# Reshaping a nanobody's interface with a molybdate transport protein

The target is the molybdate transport system ATP-binding protein from Bradyrhizobium, or possibly one domain of it.

Target sequence: MIDNLDEIDPNSVGAVLYRPKDDVDRLLADFAQDIAQQGVRIGGIVQRHSRCANGTHVMLAIDVATRQEISISQPLGSGAMSCNLDTNGLAEAAAVVSQALRDEIDLLVINKFAKQEAAGRGLRAEFVDAITRGVPVLTAVTKKCLAEWRTFTAGVSTLLPCDRQSLEQWWCDISTRVARSGAFSPSRGYWRRRYRTA

Starting nanobody: QWQLVESGGGLVQAGGSLRLSCTASGFTLFFLFMGWYRQTAGNEREWVAFINLFGKTEYADSVKGRFTISRDNAKNTVYLQMNSLKPEDTAVYYCATARFGSSGFRDYWGQGTPVTVSS

Predicted structure:
């Protein structure tokens, strides 16, 4: 469970609820690329499935800032159609997320909260760091992991449909709250104090 | 480094129009929004309008239907078209934006452009 959640705006943590047949990876990647092209400083990773020359499949984590590709799966052998998790690649992906949080970013994308994170592994620590900093976070969660996601965040998140318009509206809602409330005034030290603990 | 510069303010008769400009230098224009605010003597700044990176606009009730915010990305500029001006619109007008950042939330303000609406 994440500490100090009563100071976090639940709308700044967006989780796309998706089904296995949804192309959530494409959705996150396209959204991240599009808003980065408009000047939003984005960090973190998205996921892509790729096919090797020998016909095997790999899962790639893509650094959204540099576009560097990291294999997060290993082939099971010659001709295999599925892959094991690559623990070295996952460690590299975690390092990308951690470095993004040390850089100046406006939005962090973490590809998924899935089985590894639900089990207390994977990128769970990076989720904790990002959310407690109060930087907007965008991720994806399946129905199978939804109960653990809600427990992990203590309900401090916004669930989003798996479509582009919902992501755009989510980002608009964050912008509207800041713009209308004057929350960026120095007298609103609430946001600044949370950033300083990072 | 990062600067917002307002222009276009001045003296205008009630019922008249003005167009304010806000030009950003040192960064691309949007990441959350660009907003217009105004302040009269002795009062807090009040929100007037905003436009976000997707082009969505919102307005304070007091200016809805009279003011229009727009953007020109090629010029890195946001405009506030103010029509049917009233003496109550007299204020210093500011443009502003904000960013989240891993080192903390940050805001950026222009220096302001005065608008006086005479009766």
């Amino acid at each position: 469970m994440i500490d100090n959640l009563d100071e976090i705006d639940p709308n700044s943590v967006g989780a796309v609820l998706y089904r296995p047949k949804d192309d959530v990876d494409r959705l996150l990647a396209d959204f991240a690329q599009d808003i980065a092209q408009q000047g939003v400083r984005i960090g973190g990773i998205v996921q892509r499935h790729s096919r090797c020359a020998n016909g095997t499949h790999v899962m790639l984590a893509i650094d959204v800032a540099t576009r560097q590709e990291i294999s997060i799966s290993q082939p099971l052998g010659s001709g295999a159609m599925s892959c094991n998790l690559d623990t070295n690649g996952l460690a590299e992906a975690a390092a990308v997320v951690s470095q993004a949080l040390r850089d100046e970013i406006d939005l962090l994308v973490i590809n998924k909260f899935a089985k590894q994170e639900a089990a207390g592994r994977g990128l769970r620590a990076e989720f904790v760091d990002a959310i407690t900093r109060g930087v907007p976070v965008l991720t994806a969660v399946t129905k199978k992991c939804l109960a653990e996601w809600r427990t992990f965040t203590a309900g401090v998140s916004t669930l989003l449909p798996c479509d582009r318009q919902s992501l755009e509206q989510w980002w608009c809602d964050i912008s509207t709250r800041v713009a209308r409330s004057g929350a960026f005034s120095p007298s609103r030290g609430y946001w600044r104090r949370r950033y300083r603990t990072a | 480094q990062w600067q917002l510069v307002e222009s276009g303010g001045g003296l205008v008769q009630a019922g008249g129009s003005l167009r304010l400009s806000c030009t950003a230098s040192g960064f691309t224009l949007f990441f959350l929004f660009m907003g217009w605010y105004r302040q009269t003597a002795g009062n807090e700044r009040e929100w007037v309008a905003f436009i976000n990176l997707f082009g969505k606009t919102e307005y304070a009730d007091s200016v809805k239907g009279r003011f229009t915010i727009s953007r020109d990305n090629a010029k890195n500029t946001v405009y506030l078209q103010m029509n049917s001006l009233k003496p109550e619109d007299t204020a210093v007008y500011y443009c502003a934006t904000a960013r989240f950042g891993s080192s903390g939330f940050r805001d950026y303000w222009g220096q302001g452009t005065p608008v006086t609406v005479s009766s």

The site includes a target helix carrying W171, S175, V178 and A179, a nearby helical patch around I35, and loops bearing R41, D106 and P136. Numbering is sequential along each chain and follows no antibody scheme. All structures and binding effects here are computed, not measured in a laboratory. Each step is compared with the parent sequence, the best design up to that point.

## Step 1: F100L/S102G

In the binder's CDR3 loop, F100 rests against target P136, I174, W191 and Y195, while S102 hydrogen-bonds to the backbone of target L101. Changing both brings a large predicted loss. The variant cannot be placed reliably, though leucine may fill the ring's hydrophobic space poorly.

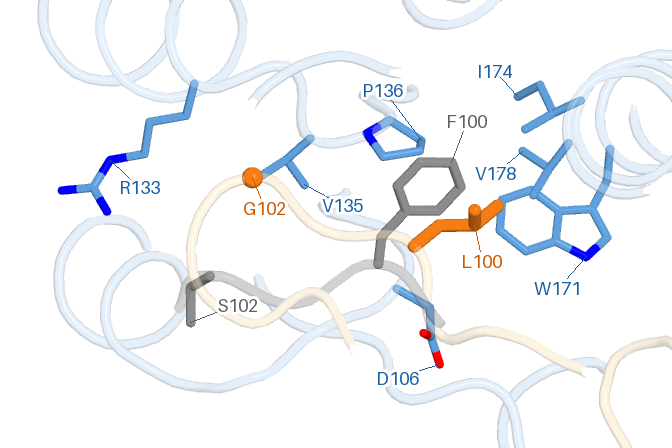
F100L/S102G near target P136 and I174, with old side chains gray, new ones orange and target residues blue. Dashes in these pictures mark polar contacts in a single prediction; the discussion ignores those that don't recur across predictions.

## Step 2: F31Y/R99E

Binder F31, in CDR1, grazes target G39 and V40, while R99 in CDR3 forms a salt bridge with target D106. Predicted affinity is lower, and the binding geometry is uncertain. Glutamate could repel D106, but the tyrosine may also contribute.

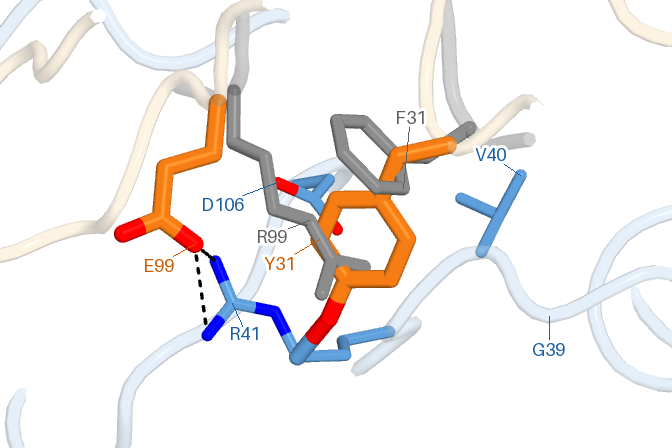
F31Y/R99E beside target G39, V40, R41 and D106.

## Step 3: N52T

Binder N52, in CDR2, only brushes target C172. With threonine, the nanobody is expected to be a stronger binder, and the change is kept. T52 sits more firmly against C172, and its neighbors F50, L53 and F54 gain contacts, suggesting that the compact, branched side chain helps seat the loop.

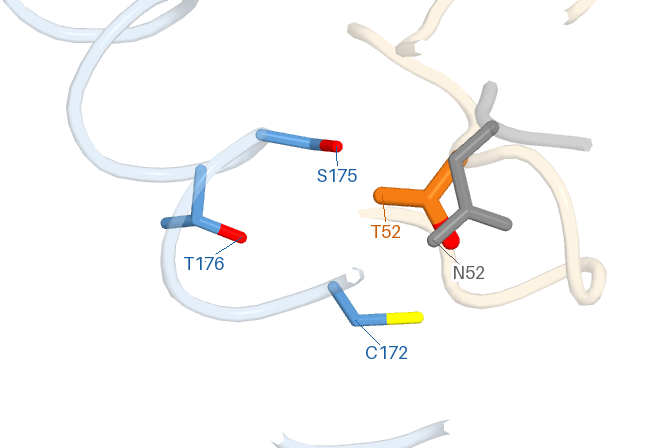
N52T with target C172, S175 and T176.

## Step 4: T97R

Binder T97, at the base of CDR3, has no lasting contact with the target. Arginine makes predicted affinity much lower. No dependable pose emerges to explain why, though a long, charged side chain might disturb the loop's footing.

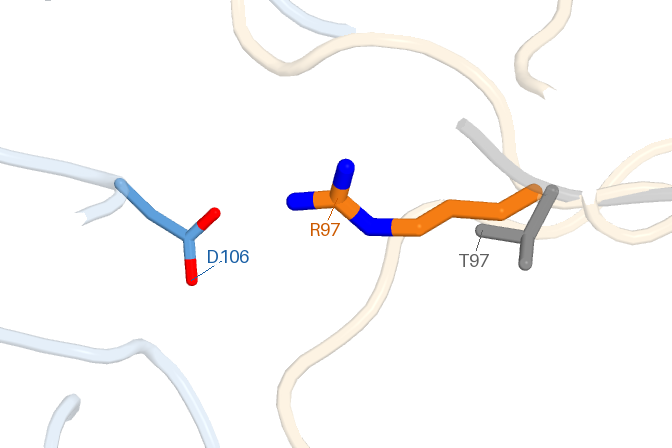
T97R overlaid on the parent's pose, near target D106.

## Step 5: L32G/F54R

Binder L32 touches target W171 and S175, while binder F54 lies against target F31, I35, E168, W171 and C172. The result is a large predicted loss, with no convincing placement. Both changes remove hydrophobic side chains from around W171, so either could be responsible.

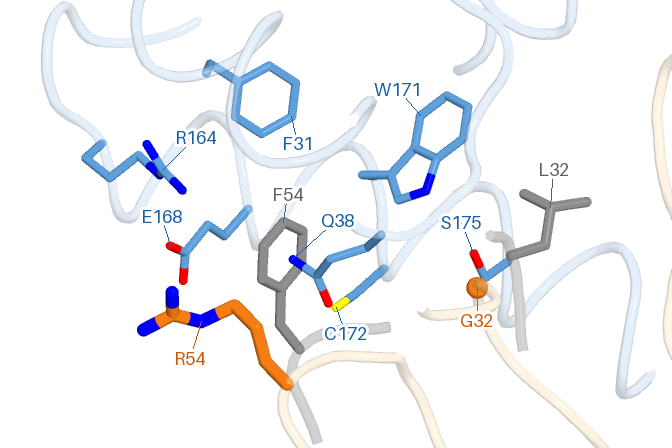
L32G/F54R overlaid on the parent's pose, with target F31, W171 and S175.

## Step 6: A96L/R106D

In CDR3, A96 skims target F184, and R106 makes no steady contact. This variant is expected to be a much weaker binder. Its position on the target is unresolved, and the sparse original contacts do not explain the drop.

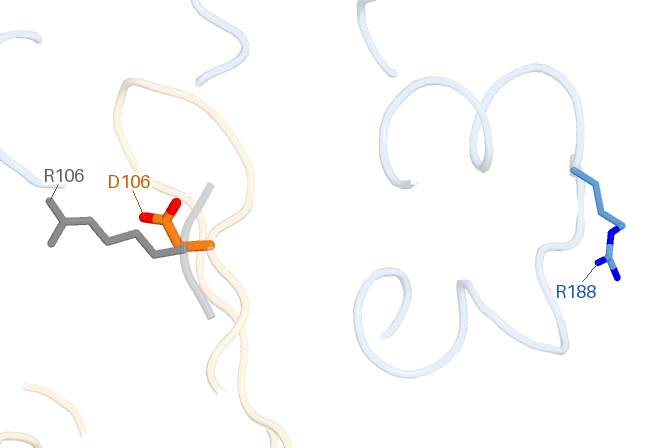
R106D with target R188.

## Step 7: F105L/D107F

Binder F105 contacts target V178, F184 and W191, and binder D107 also meets F184. The pair yields a predicted gain and enters the parent sequence. L105 retains V178 and W191, while F107 lies against target V178 and G182. A ring plausibly suits this nonpolar surface better than a carboxylate, although neither change is tested alone.

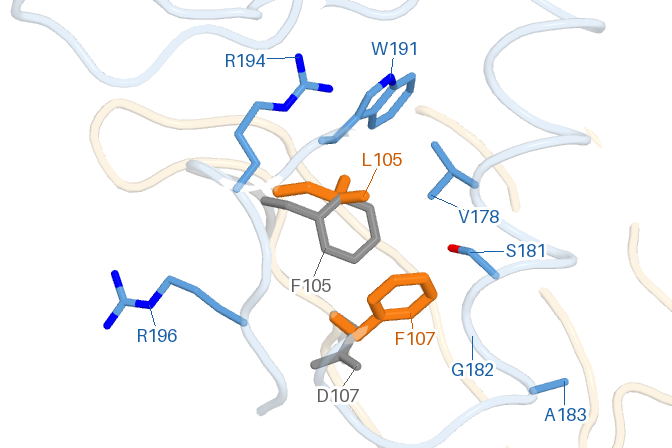
F105L/D107F near target V178, G182 and W191.

## Step 8: F50I/F107I

Binder F50 covers target T176, A179 and R180, and binder F107 meets V178 and G182. Predicted affinity is about the same, so the parent sequence stays. The pose shifts, with I50 keeping T176 and A179 and I107 moving to target A183 and F184. Hydrophobic character may matter more here than a ring.

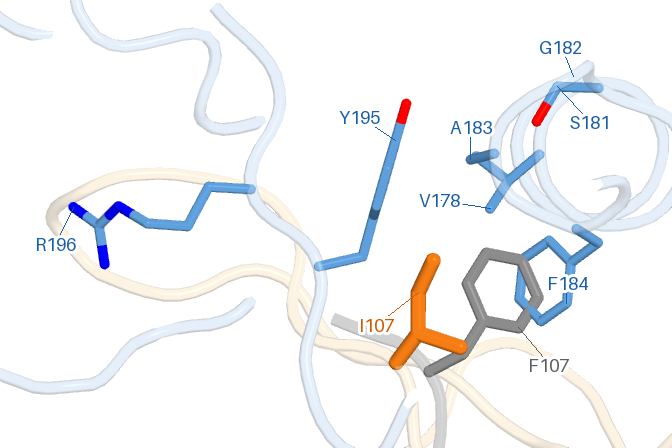
F107I with target V178, G182, A183 and F184.

## Step 9: F31P/L105F

Binder F31 now touches target G39 and V40, and its backbone hydrogen-bonds to W171. Binder L105 leans on target V178 and W191. Predicted affinity is higher, and both changes carry forward.

P31 keeps the hydrogen bond and contacts target V40 and D106, while the restored F105 reaches target V178, R193 and Y195. Proline may stiffen CDR1 and the ring may cover more surface, but their effects cannot be separated.

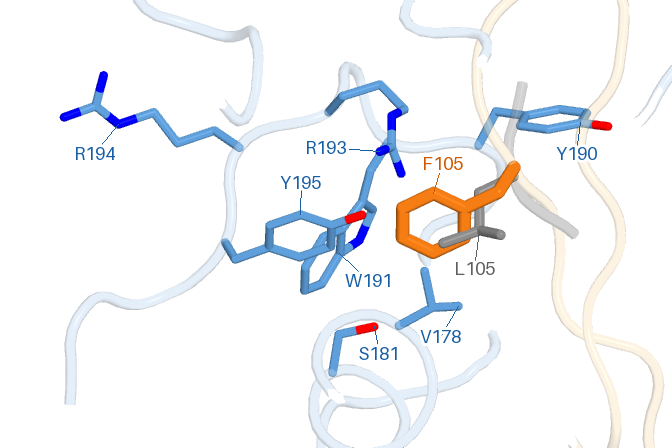
L105F among target V178, W191, R193 and Y195.

## Step 10: S102G

In this parent sequence, binder S102 makes only glancing contact with target L101, R133 and V135. Glycine leaves predicted affinity essentially unchanged and is not adopted. G102 still grazes R133. The serine seems dispensable, which points to F100L as the problem in step 1, albeit in a different background.

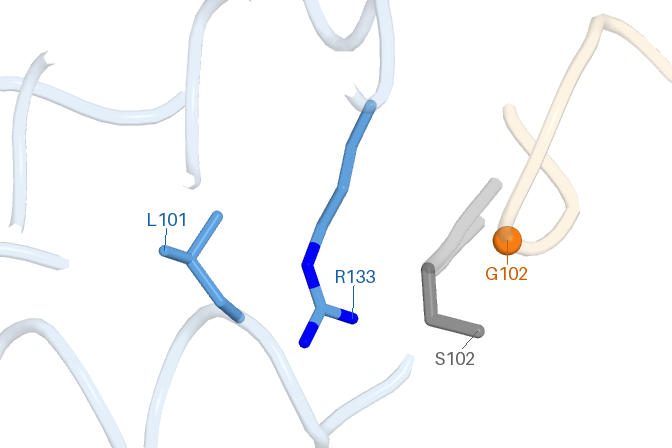
S102G beside target L101 and R133.

## Step 11: L53W/G104Q

Binder L53 nestles among target I35, Q38 and W171, and binder G104 shares a backbone hydrogen bond with target R133. A large predicted loss follows. W53 retains only Q38, while Q104 loses the hydrogen bond and touches target Y195. Tryptophan may be too bulky, or glutamine may disfavor a backbone shape that glycine allows.

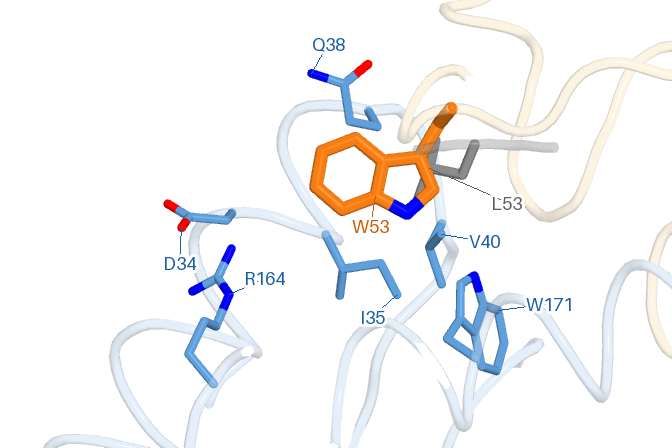
L53W with target I35, Q38 and W171.

## Step 12: P31E/R106P

Binder P31 engages target V40, D106 and W171, whereas binder R106 just reaches target Y190. Predicted affinity is far lower. E31 keeps only faint contacts, and P106 has no steady ones. Repulsion between E31 and target D106 is plausible, as is distortion of CDR3 by proline.

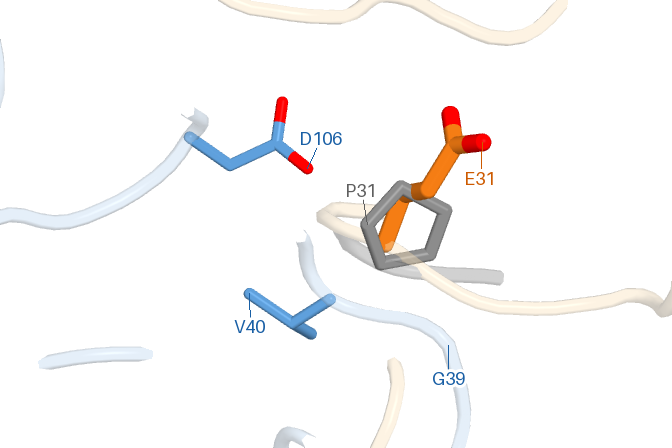
P31E near target G39, V40 and D106.

## Step 13: L32P/T52N

Binder L32 contacts target W171, S175 and V178, and its backbone hydrogen-bonds to S175, which binder T52 also touches. The variant is expected to be a far weaker binder and has no reliable placement. Proline lacks the amide hydrogen that this bond may need, and T52N undoes the predicted gain of step 3.

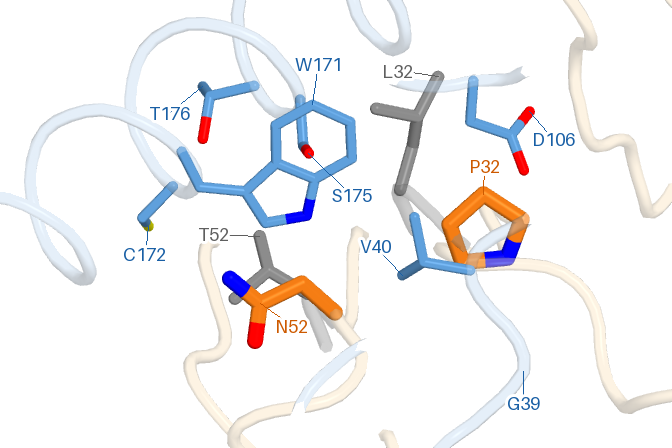
L32P/T52N with target W171, C172 and S175.

## Step 14: L32Q/F100Y

Binder L32 lies along the target helix. Binder F100 touches target D106, P136, I174 and V178, with backbone hydrogen bonds to R41 and D106. The predicted loss is large. Q32 holds only target W171 and loses the S175 bond, while Y100 keeps its backbone bonds but leaves I174 and V178. Either added polar group could be unwelcome in these largely hydrophobic surroundings.

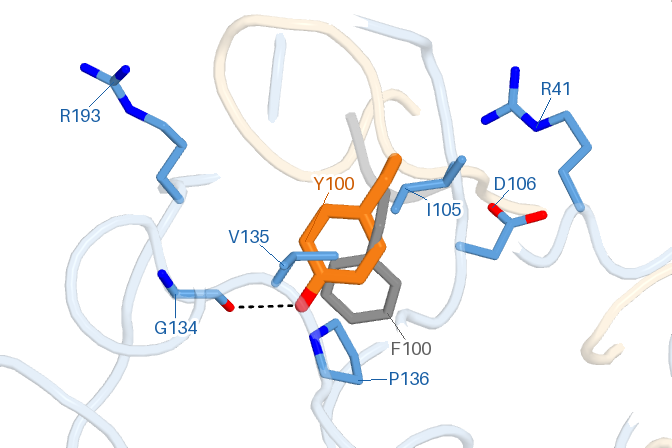
F100Y near target R41, D106, V135 and P136.

## Step 15: P31S/F100Y

The same change at binder F100 is now paired with serine at P31, which touches target V40 and D106. Predicted affinity holds roughly level, and the parent sequence is retained. S31 preserves proline's contacts, and Y100 meets target V135, P136 and I174. Tyrosine thus appears tolerable, making L32Q the likelier cause in step 14.

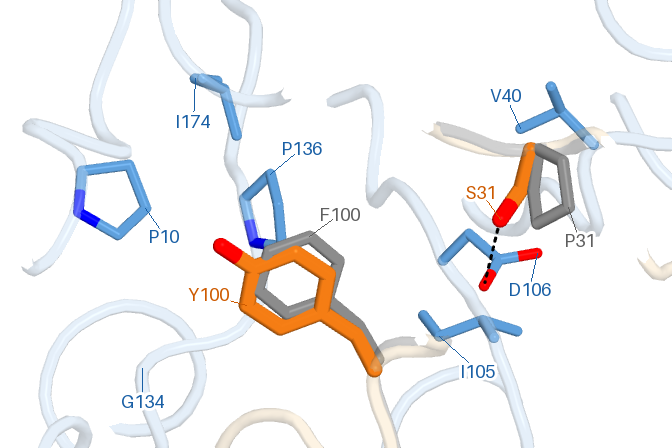
P31S/F100Y with target V40, D106, P136 and I174.

## Step 16: L32H/F105D

Binder L32 sits against target W171, S175 and V178, and binder F105 against V178, R193 and Y195. Together the changes give a predicted loss. H32 keeps the S175 bond and adds one to target D106 but loses V178, while D105 forms a salt bridge with target R194. These polar contacts apparently do not make up for the lost hydrophobic packing.

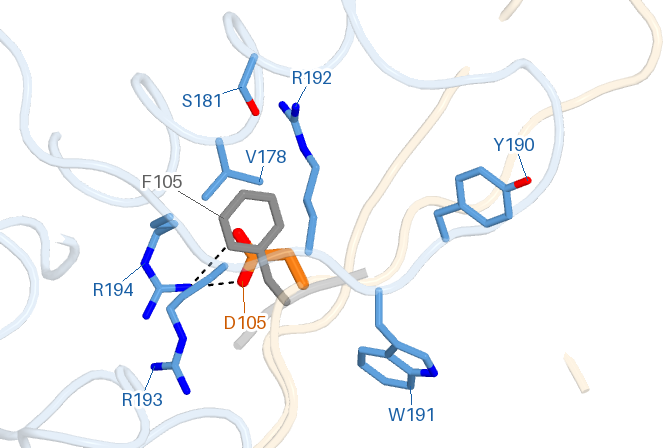
F105D beside target V178, R193 and R194.

## The final design: F31P/N52T/D107F

The best design comes from step 9 and is expected to be a much stronger binder than the start. Its interface is modelled with confidence.

Final sequence: QWQLVESGGGLVQAGGSLRLSCTASGFTLFPLFMGWYRQTAGNEREWVAFITLFGKTEYADSVKGRFTISRDNAKNTVYLQMNSLKPEDTAVYYCATARFGSSGFRFYWGQGTPVTVSS

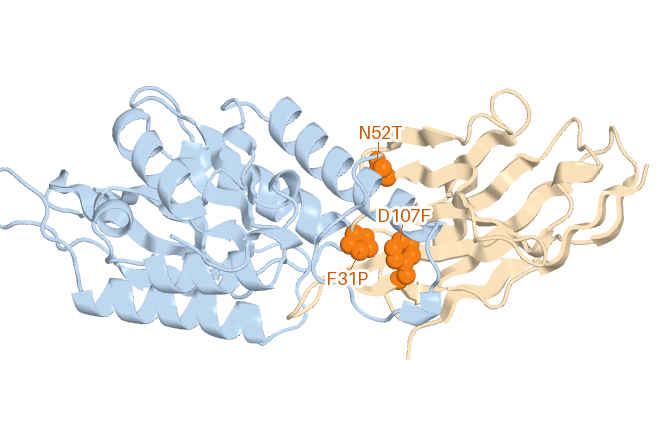
The final complex, with the target pale blue, the binder pale orange and side chains that differ from the start as orange spheres.

## What this target wants

The predictions favor hydrophobic coverage of the target helix from W171 to G182. Binder L32, L53 and F54 surround W171, while F100, F105 and F107 gather around V178. Every variant that replaces L32 is predicted to be weaker, although each carries a second change. Tyrosine appears acceptable at binder position 100, as does the pair of isoleucines at 50 and 107.

Compact side chains are favored elsewhere on the binder: threonine at 52, proline or serine at 31, and possibly glycine at 104. Position 102 accepts serine or glycine. Binder R99 and E58 supply salt bridges to target D106 and R180, respectively, though E58 is never varied.

The predictions disfavor arginine at binder position 97. Paired changes also caution against acids at 31 or 99 near target D106, tryptophan at 53, leucine at 100, and charged replacements for the rings at 54 and 105.